Our starting design is a nanobody that sits against a helical face of its target, a phycobilisome protein, with all three CDR loops taking part. The structures and binding effects we will follow are computed, not measured, and may be mistaken.

The target sequence: MLSQCESLVQATESRYATDDELIFLLHYRKFYAKRLSLYKKIERLERSIIETTYREIQKKVPQILRNRKQDISKKWKQDTLRTIRYCAMAVLLDDPENLRERYLLWFQTIMGAFNSRQSCDVTYSIMQEVVRELFTTEELELLVPILQLVQDTLGTMEGTQFTKL

The starting binder: EVQLVESGGGVVQPGGSLRLSCAASGSTIRYSDLAWYRQAPGKQRELVALILSDGRSASADSVKGRFTISRVNAKDTVYLQMNSLRPEDTALYYCYMLRPGRYNILDYWGQGTLVTVSS

The two are predicted to dock like this:
């Protein structure tokens, strides 16, 4: 929504919009109730998603919850909670580009600075497995692409020029 | 309206120290991540140091051990302590804030403060 509205405003500085330029508004209206319901469901299940993902990580790959021998589970939970809330907003607004530009690129810088890219790759892979048990197929069609975008952006080691801190 | 105002830049000799300040108005910094960037003439803007809302901080390898970022949430201010300054540290230093909004993610830049390291 935000990215498409911004583009529409720029395109219409000296003319009215065409019907094709307005179609995204009709699509958003058509699916708004589903997106709002899903946003509220993510809010209700936020704690369950994080705790179940945490337990699966502890079972399968406990080493990503440590930095050099220090347990970073509390920081992992804080970061994961923050990211889930931004994902929920991207679902609500149907705006993965705003999520990428405004949050994921910054968080990618952070993950590079703290050498945590592998941890993110594992985290959001496991989280996608967790949400498949909690959400319907229709809900997953809206949610999984957002979680995959997070995994691709935070977990990849290419396509980003991070200054190491 | 949110504004970031940097101060503390100036001319110093090599090996000297400066402390940059960035005061935020119109918003608390409590929930924000903050950073210092710099841009030397003819070069791209580069990240110098960052500090997260949870207090974790890091600095670029080029300034590691010499520059320290800190924050005082009660004053809505972020600092960059710069020690052992070198001529290559000469640049315009920018404060950056990423603030979570209710419906979007917001970022803000300061106007910059000039640091010149010369004999």
């Amino acid at each position: 929504m935000l990215s498409q509205c911004e583009s529409l405003v720029q395109a219409t500085e000296s003319r009215y919009a065409t019907d094709d330029e307005l179609i995204f508004l009709l699509h958003y209206r058509k699916f708004y109730a589903k997106r709002l319901s899903l946003y509220k469901k993510i809010e209700r299940l936020e704690r369950s998603i994080i705790e179940t993902t945490y337990r699966e990580i502890q079972k399968k790959v406990p080493q990503i919850l440590r930095n050099r021998k220090q347990d970073i589970s509390k920081k992992w939970k804080q970061d994961t909670l923050r990211t889930i809330r931004y994902c929920a907003m991207a679902v609500l607004l149907d705006d993965p580009e705003n999520l990428r530009e405004r949050y994921l690129l910054w968080f990618q810088t952070i993950m590079g600075a703290f050498n945590s890219r592998q941890s993110c790759d594992v985290t959001y892979s496991i989280m996608q497995e967790v949400v498949r048990e909690l959400f319907t197929t229709e809900e997953l069609e809206l949610l999984v692409p957002i979680l995959q975008l997070v995994q691709d952006t935070l977990g990849t080691m290419e396509g980003t020029q991070f200054t190491k801190l | 309206e949110v504004q970031l105002v940097e101060s503390g830049g100036g001319v110093v000799q090599p090996g000297g120290s400066l402390r940059l300040s960035c005061a935020a108005s119109g918003s608390t910094i409590r929930y924000s991540d903050l950073a210092w960037y710099r841009q030397a003439p003819g070069k791209q803007r580069e990240l110098v140091a960052l500090i997260l809302s949870d207090g974790r901080s890091a600095s670029a390898d080029s300034v590691k051990g010499r520059f320290t970022i800190s924050r005082v949430n009660a004053k809505d201010t972020v600092y960059l302590q710069m020690n052992s300054l070198r001529p290559e540290d000469t640049a315009l230093y920018y404060c950056y804030m990423l603030r979570p909004g209710r419906y979007n993610i917001l970022d803000y830049w300061g106007q910059g403060t000039l640091v010149t390291v010369s004999s």

Numbering runs sequentially along each chain, with no antibody scheme. At the centre is the target's Trp106, surrounded by the binder's Asp33, Ala35, Leu50, Tyr96 and Leu98. Nearby, CDR2 covers the target's Ile110 and Phe114. Salt bridges link the binder's Asp33, Arg56 and Asp107 to the target's Arg82, Asp79 and Arg102, respectively. This is our first working design, and it changes only when a trial beats it.

The first trial, Y103F/N104D, gives roughly equal predicted affinity. In CDR3, Tyr103 only grazes the target, whereas phenylalanine rests against target Met89. Binder position 104 gives up its contact with target Leu2 and hydrogen-bonds to target Asn98 instead. The exchanges may simply balance, and we keep neither replacement.

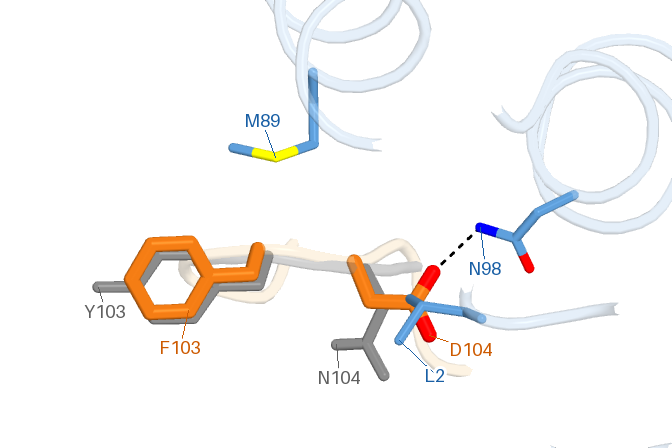
Y103F/N104D is shown beside target Leu2, Met89 and Asn98, with old side chains gray, new ones orange and target residues blue. Dashes in these pictures mark polar contacts in a single prediction; the text follows the consensus of the predictions, so the two can differ.

Next the binder is changed by D33G/D54G, and predicted binding is severely impaired. The variant has no reliable placement on the target. Removing binder Asp54 might ease repulsion from target Asp79, but binder Asp33 was engaging both Arg82 and Trp106 on the target. Two glycines also make the loops more flexible, which may add to the cost.

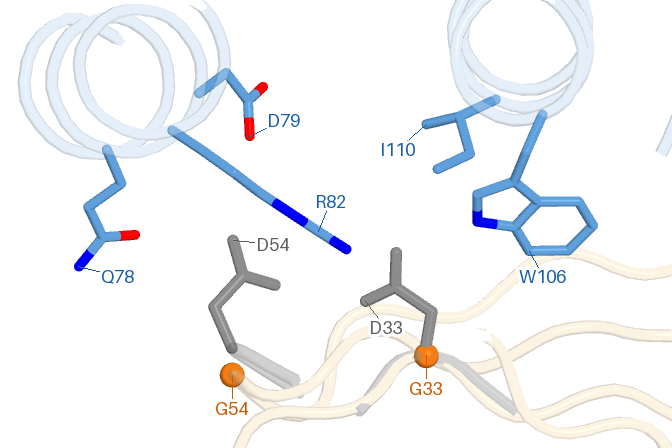
D33G/D54G is laid onto the earlier pose, near target Asp79, Arg82 and Trp106.

The binder bearing L98S/Y103F is predicted to stick better than the working design. Binder Leu98 simply lay against target Trp106, while serine keeps that contact and adds a hydrogen bond. Binder Phe103 again meets target Met89. The nanobody shifts, losing its salt bridge to target Arg82 but reaching Phe162 and Thr163 in the target's tail. The new hydrogen bond may help, but neither replacement is tested alone. Both go forward.

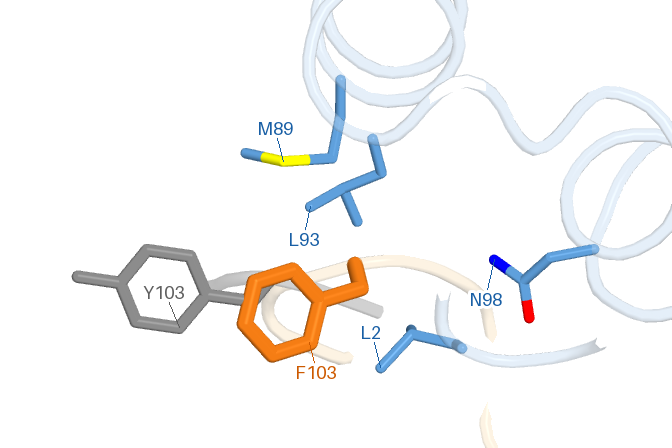
Y103F is shown with target Leu2, Met89, Leu93 and Asn98.

F103Y/L106P leaves the modelled hold looser than the working design's. The restored tyrosine spreads beyond target Met89 onto neighbours including Tyr86 and Leu93, and the proline just brushes target Arg102. Yet binder Ser98 and Asn104 lose their hydrogen bonds to the target. Perhaps proline constrains CDR3 in a way that broader packing cannot repay.

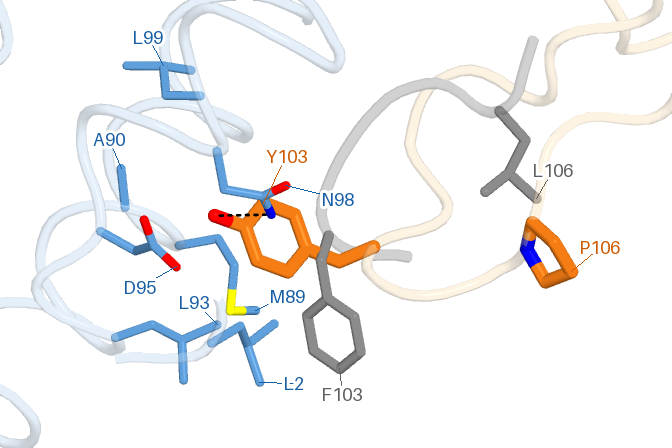
F103Y/L106P appears among target Leu2, Met89, Leu93 and Asn98.

Predicted affinity after D54F/D107E is sharply reduced. In the working design, binder Asp54 pairs with target Lys75, and binder Asp107 with target Arg102. Phenylalanine cannot make the first salt bridge, and the longer glutamate may fit the second poorly. With no trustworthy structure for the variant, we cannot say which matters more.

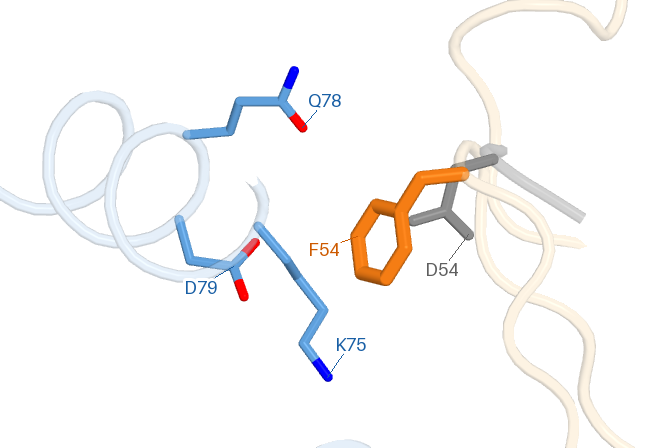
D54F is shown near target Lys75, Gln78 and Asp79.

The variant D54Q/S59P brings a large loss of predicted affinity. In CDR2, glutamine removes the charge facing target Lys75. Proline lacks an amide hydrogen, so it may disrupt the backbone hydrogen bond between binder Ser59 and target Thr163. Both explanations rest on the old contacts, since the new complex is too uncertain to read.

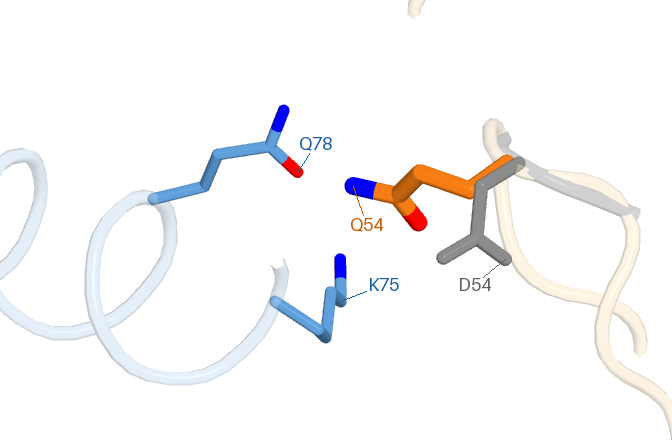
D54Q is overlaid on the earlier pose beside target Lys75 and Gln78.

The binder is changed by S57W/Y96L, and computed binding suffers badly. Tryptophan, for all its size, only skims target Ile110 and Phe114, while leucine keeps the tyrosine's contact with target Trp106. The nanobody moves, and its Leu50 and Leu52 both come off target Phe114. Losing that packing plausibly outweighs a recovered salt bridge to target Arg82.

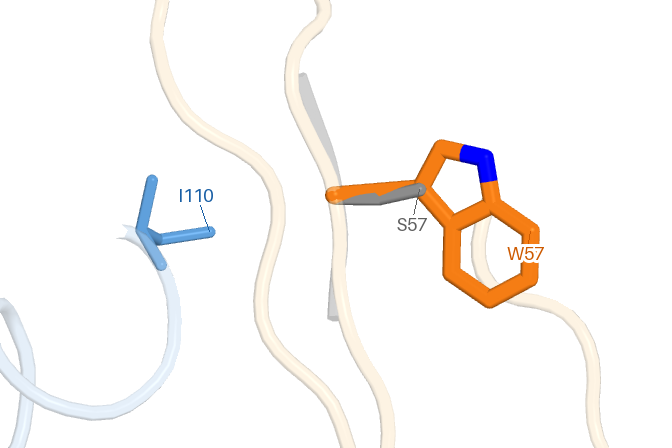
S57W is shown by target Ile110, with the old binder laid onto the new pose.

With L50F/G101Q, the binder is expected to stick less well than the working design. Binder Phe50 reaches further than leucine, adding target Ile110, Ala113 and Phe162. But glutamine loses the backbone hydrogen bond that glycine made to target Tyr86, and binder Ser98 parts from target Trp106. The larger ring may gain its contacts at its neighbours' expense, or CDR3 may need its glycine.

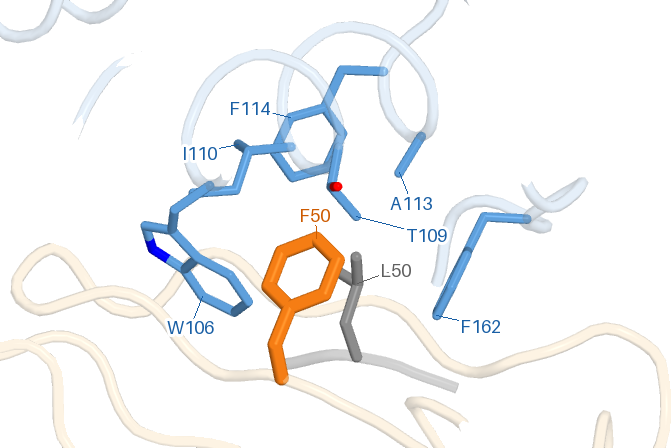
L50F is shown with target Trp106, Ile110, Ala113, Phe114 and Phe162.

R56L/S59V leaves the predicted hold about as it was. Leucine preserves the arginine's contact with target Phe114, while giving up both packing and charge repulsion at target Lys75. Valine retains the backbone hydrogen bond to target Thr163 and adds contact with target Leu165. Both CDR2 positions seem to tolerate a nonpolar side chain, but the working design stays.

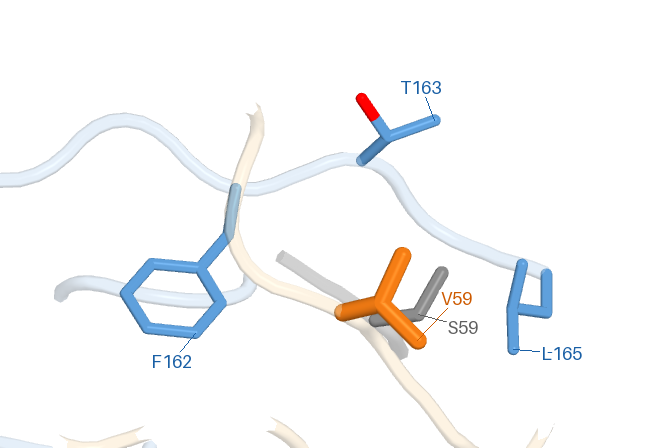
S59V appears beside target Phe162, Thr163 and Leu165.

After L50I/N104R, computed affinity is essentially unchanged. Isoleucine keeps target Trp106 and Phe114 covered and adds Ile110. Arginine preserves the backbone hydrogen bond to target Tyr86 but drops the asparagine's bond to target Asn98. The binder also shifts and loses contacts with the target's tail, so gains and losses appear to cancel.

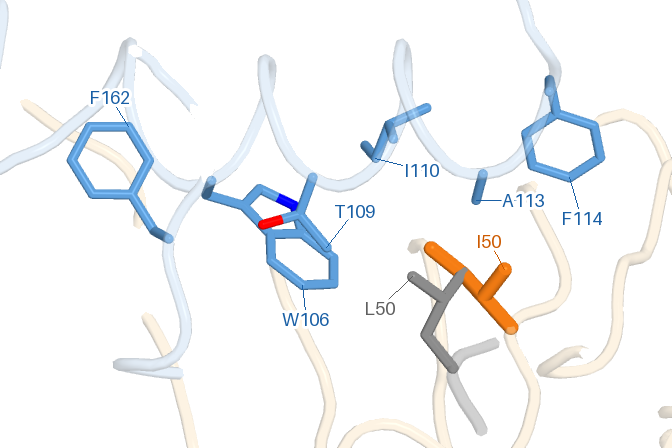
L50I is shown among target Trp106, Ile110 and Phe114.

The A58P/N104A trial gives a loss in predicted affinity. Proline stays on target Phe114 but trades target Phe162 for Ala113. Alanine still touches target Arg102, without the hydrogen bonds that binder Asn104 made to target Tyr86 and Asn98. As the pose shifts, binder Leu50 leaves target Phe114, so either loop could be responsible.

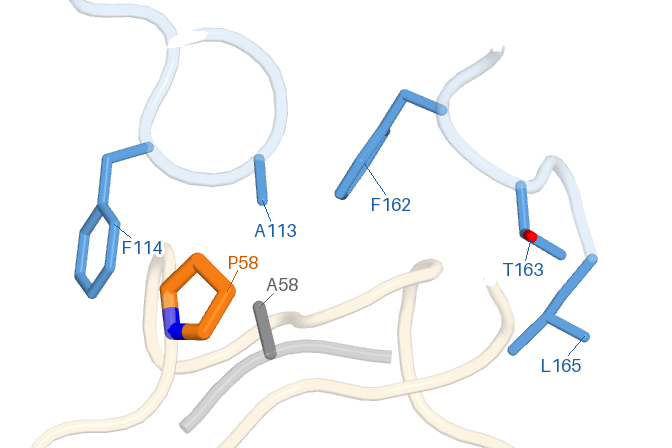
A58P is shown near target Ala113, Phe114 and Phe162.

When the binder is changed by A58M/D107I, modelled binding is impaired. Methionine finds target Ala113 and Leu165 alongside Phe114, although hydrogen bonds to target Thr163 disappear. Isoleucine makes no lasting contact where binder Asp107 had paired with target Arg102. The added nonpolar surface apparently fails to make up for those polar links.

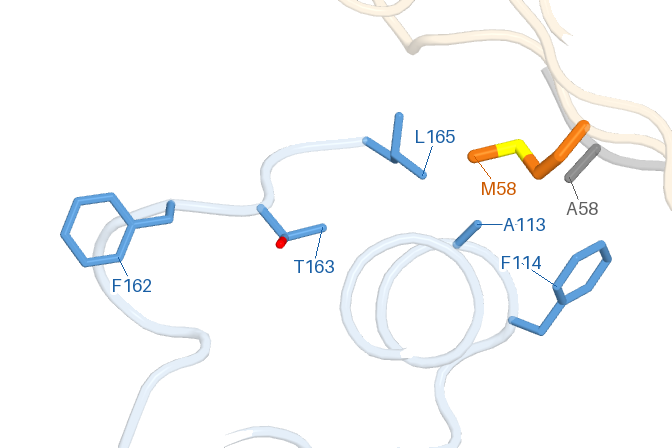
A58M appears with target Ala113, Phe114 and Leu165.

The binder bearing S57R/Y96M is predicted to stick worse than the working design. Where serine hardly reached the target, arginine lies against target Leu165 and bonds to it backbone to backbone. Methionine, like tyrosine, touches target Trp106. The cost seems to lie elsewhere: binder Leu50 leaves target Phe114, and CDR3 loses hydrogen bonds to target Tyr86 and Asn98.

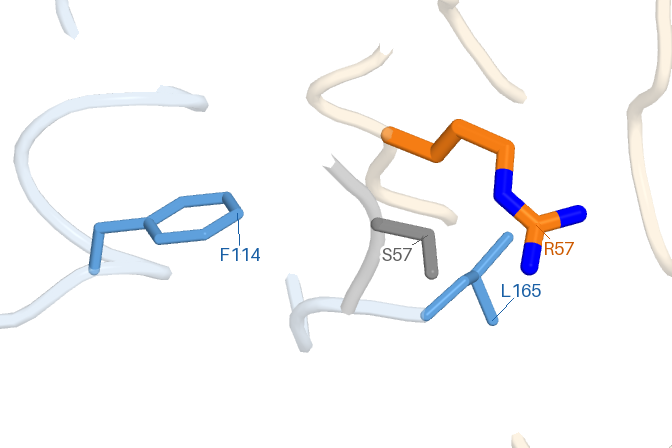
S57R is shown beside target Phe114 and Leu165.

D33W/S98L leaves the computed hold far looser. Binder Asp33 and Ser98 both hydrogen-bonded to target Trp106, and with both replaced, no convincing arrangement emerges. The starting binder accommodated Leu98, so crowding by the new tryptophan, perhaps together with that leucine, is a reasonable guess.

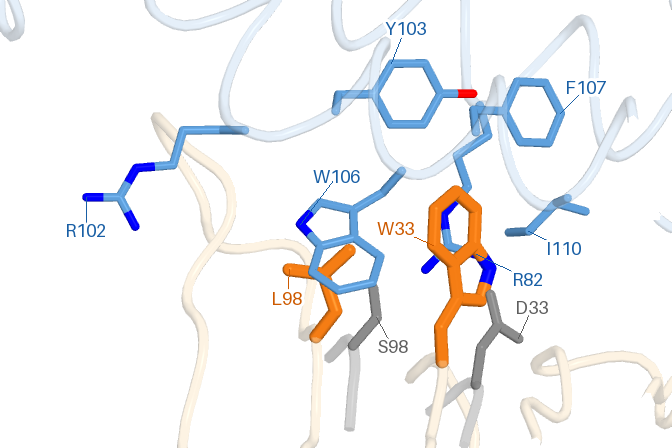
D33W/S98L is shown with target Arg82, Trp106 and Ile110.

Predicted affinity after F103I/D107G is greatly reduced. In CDR3, isoleucine keeps the contact with target Met89 and adds target Arg85, but glycine abandons the salt bridge to target Arg102. The pose changes, pulling binder Leu50 and Leu52 off target Phe114 and breaking binder Ser98's hydrogen bond. These losses probably exceed the gains, which include a salt bridge to target Arg82.

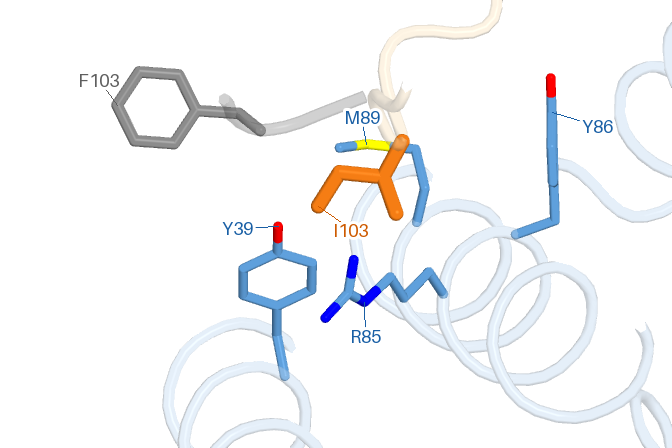
F103I is shown near target Arg85, Tyr86 and Met89, with the old binder laid onto the new pose.

The variant I29F/D33L gives a gain in predicted affinity. Binder position 29 makes no sustained contact before or after. Leucine gives up the aspartate's hydrogen bond but lies against both Trp106 and Ile110 of the target, which suggests that a moderate nonpolar side chain suits this patch. The nanobody resettles, with its Pro100 against target Tyr86 and Trp106 and its Arg56 paired with target Asp79, while its Tyr96 leaves the tryptophan. Binder Phe29 could help indirectly by shaping CDR1, so the credit belongs to the pair, and both go forward.

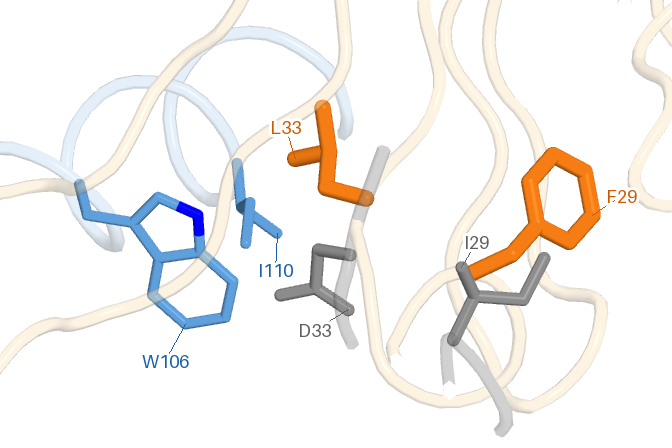
I29F/D33L is shown with target Trp106 and Ile110.

The binder is changed by R56Y/R99E, and modelled binding is severely impaired. Binder Arg56 lies against target Lys75 and Phe114 and forms a salt bridge with target Asp79, which tyrosine cannot keep. Binder Arg99 only grazes target Trp106, though reversing its charge might disturb CDR3. The variant cannot be placed reliably, so the cause stays open.

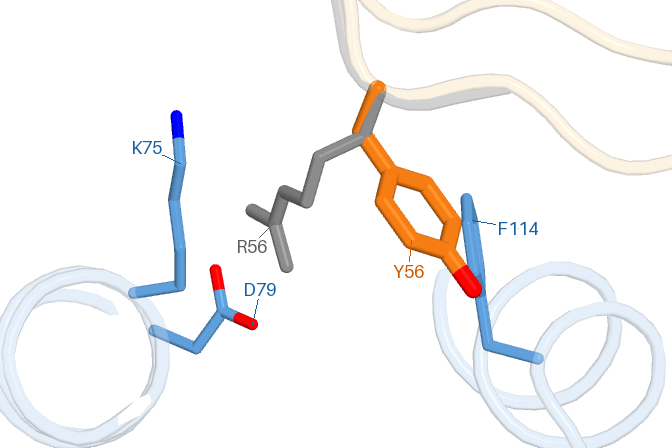
R56Y is laid onto the earlier pose beside target Lys75, Asp79 and Phe114.

The binder bearing L50F/I105T is predicted to stick far worse than the working design. Binder Leu50 covers target Ala113 and Phe114, while binder Ile105 rests against target Leu105 and Trp106 and makes a backbone hydrogen bond to target Glu101. Phenylalanine may crowd the first site, and the smaller, polar threonine may fill the second poorly, but no dependable structure confirms this.

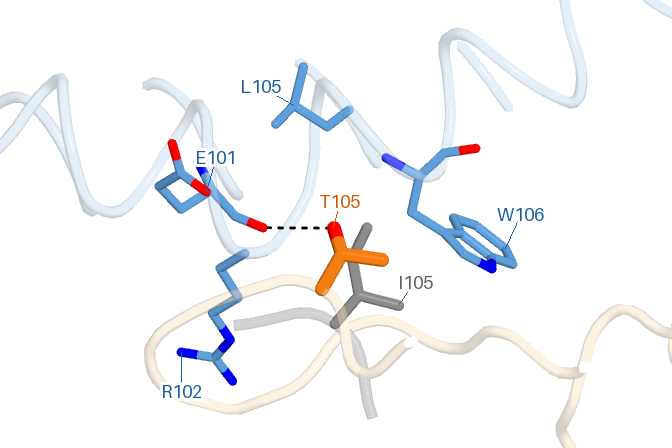
I105T is shown with target Glu101, Arg102, Leu105 and Trp106.

The best design overall therefore carries I29F/D33L/L98S/Y103F. It is predicted to bind far better than the start, with moderate confidence in its modelled interface.

The final binder: EVQLVESGGGVVQPGGSLRLSCAASGSTFRYSLLAWYRQAPGKQRELVALILSDGRSASADSVKGRFTISRVNAKDTVYLQMNSLRPEDTALYYCYMSRPGRFNILDYWGQGTLVTVSS

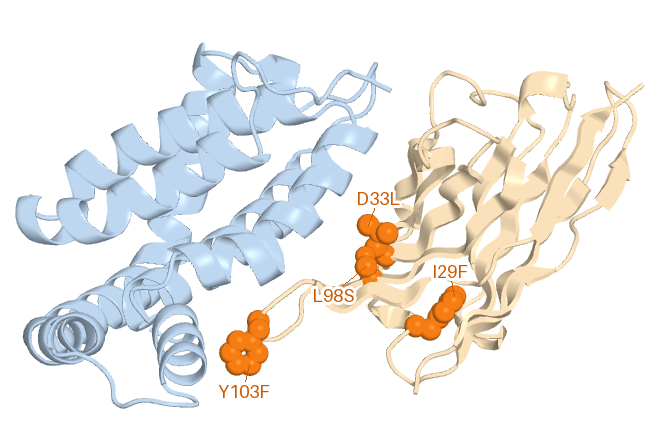
The whole final complex is shown with the target pale blue, the binder pale orange and the side chains that differ from the start as orange spheres.

So what does this target want? The predictions favor covering its nonpolar patch of Trp106, Ile110, Ala113 and Phe114 with modestly sized nonpolar side chains, here the binder's Leu33, Leu50, Leu52, Ala58, Pro100 and Ile105. Among them, a small polar residue, binder Ser98, hydrogen-bonds to target Trp106. At the rim they favor complementary charges, with binder Asp54 facing target Lys75 and, in the final pose, binder Arg56 facing target Asp79.

They also favor keeping binder Asp107, which pairs with target Arg102 in earlier poses, since every variant that replaces it fares worse. They disfavor large aromatic rings at binder positions 33, 50 and 57, new prolines or glycines in the loops, and shifts that pull the CDR2 leucines off target Phe114. Because the replacements always come in pairs, each of these preferences remains an inference.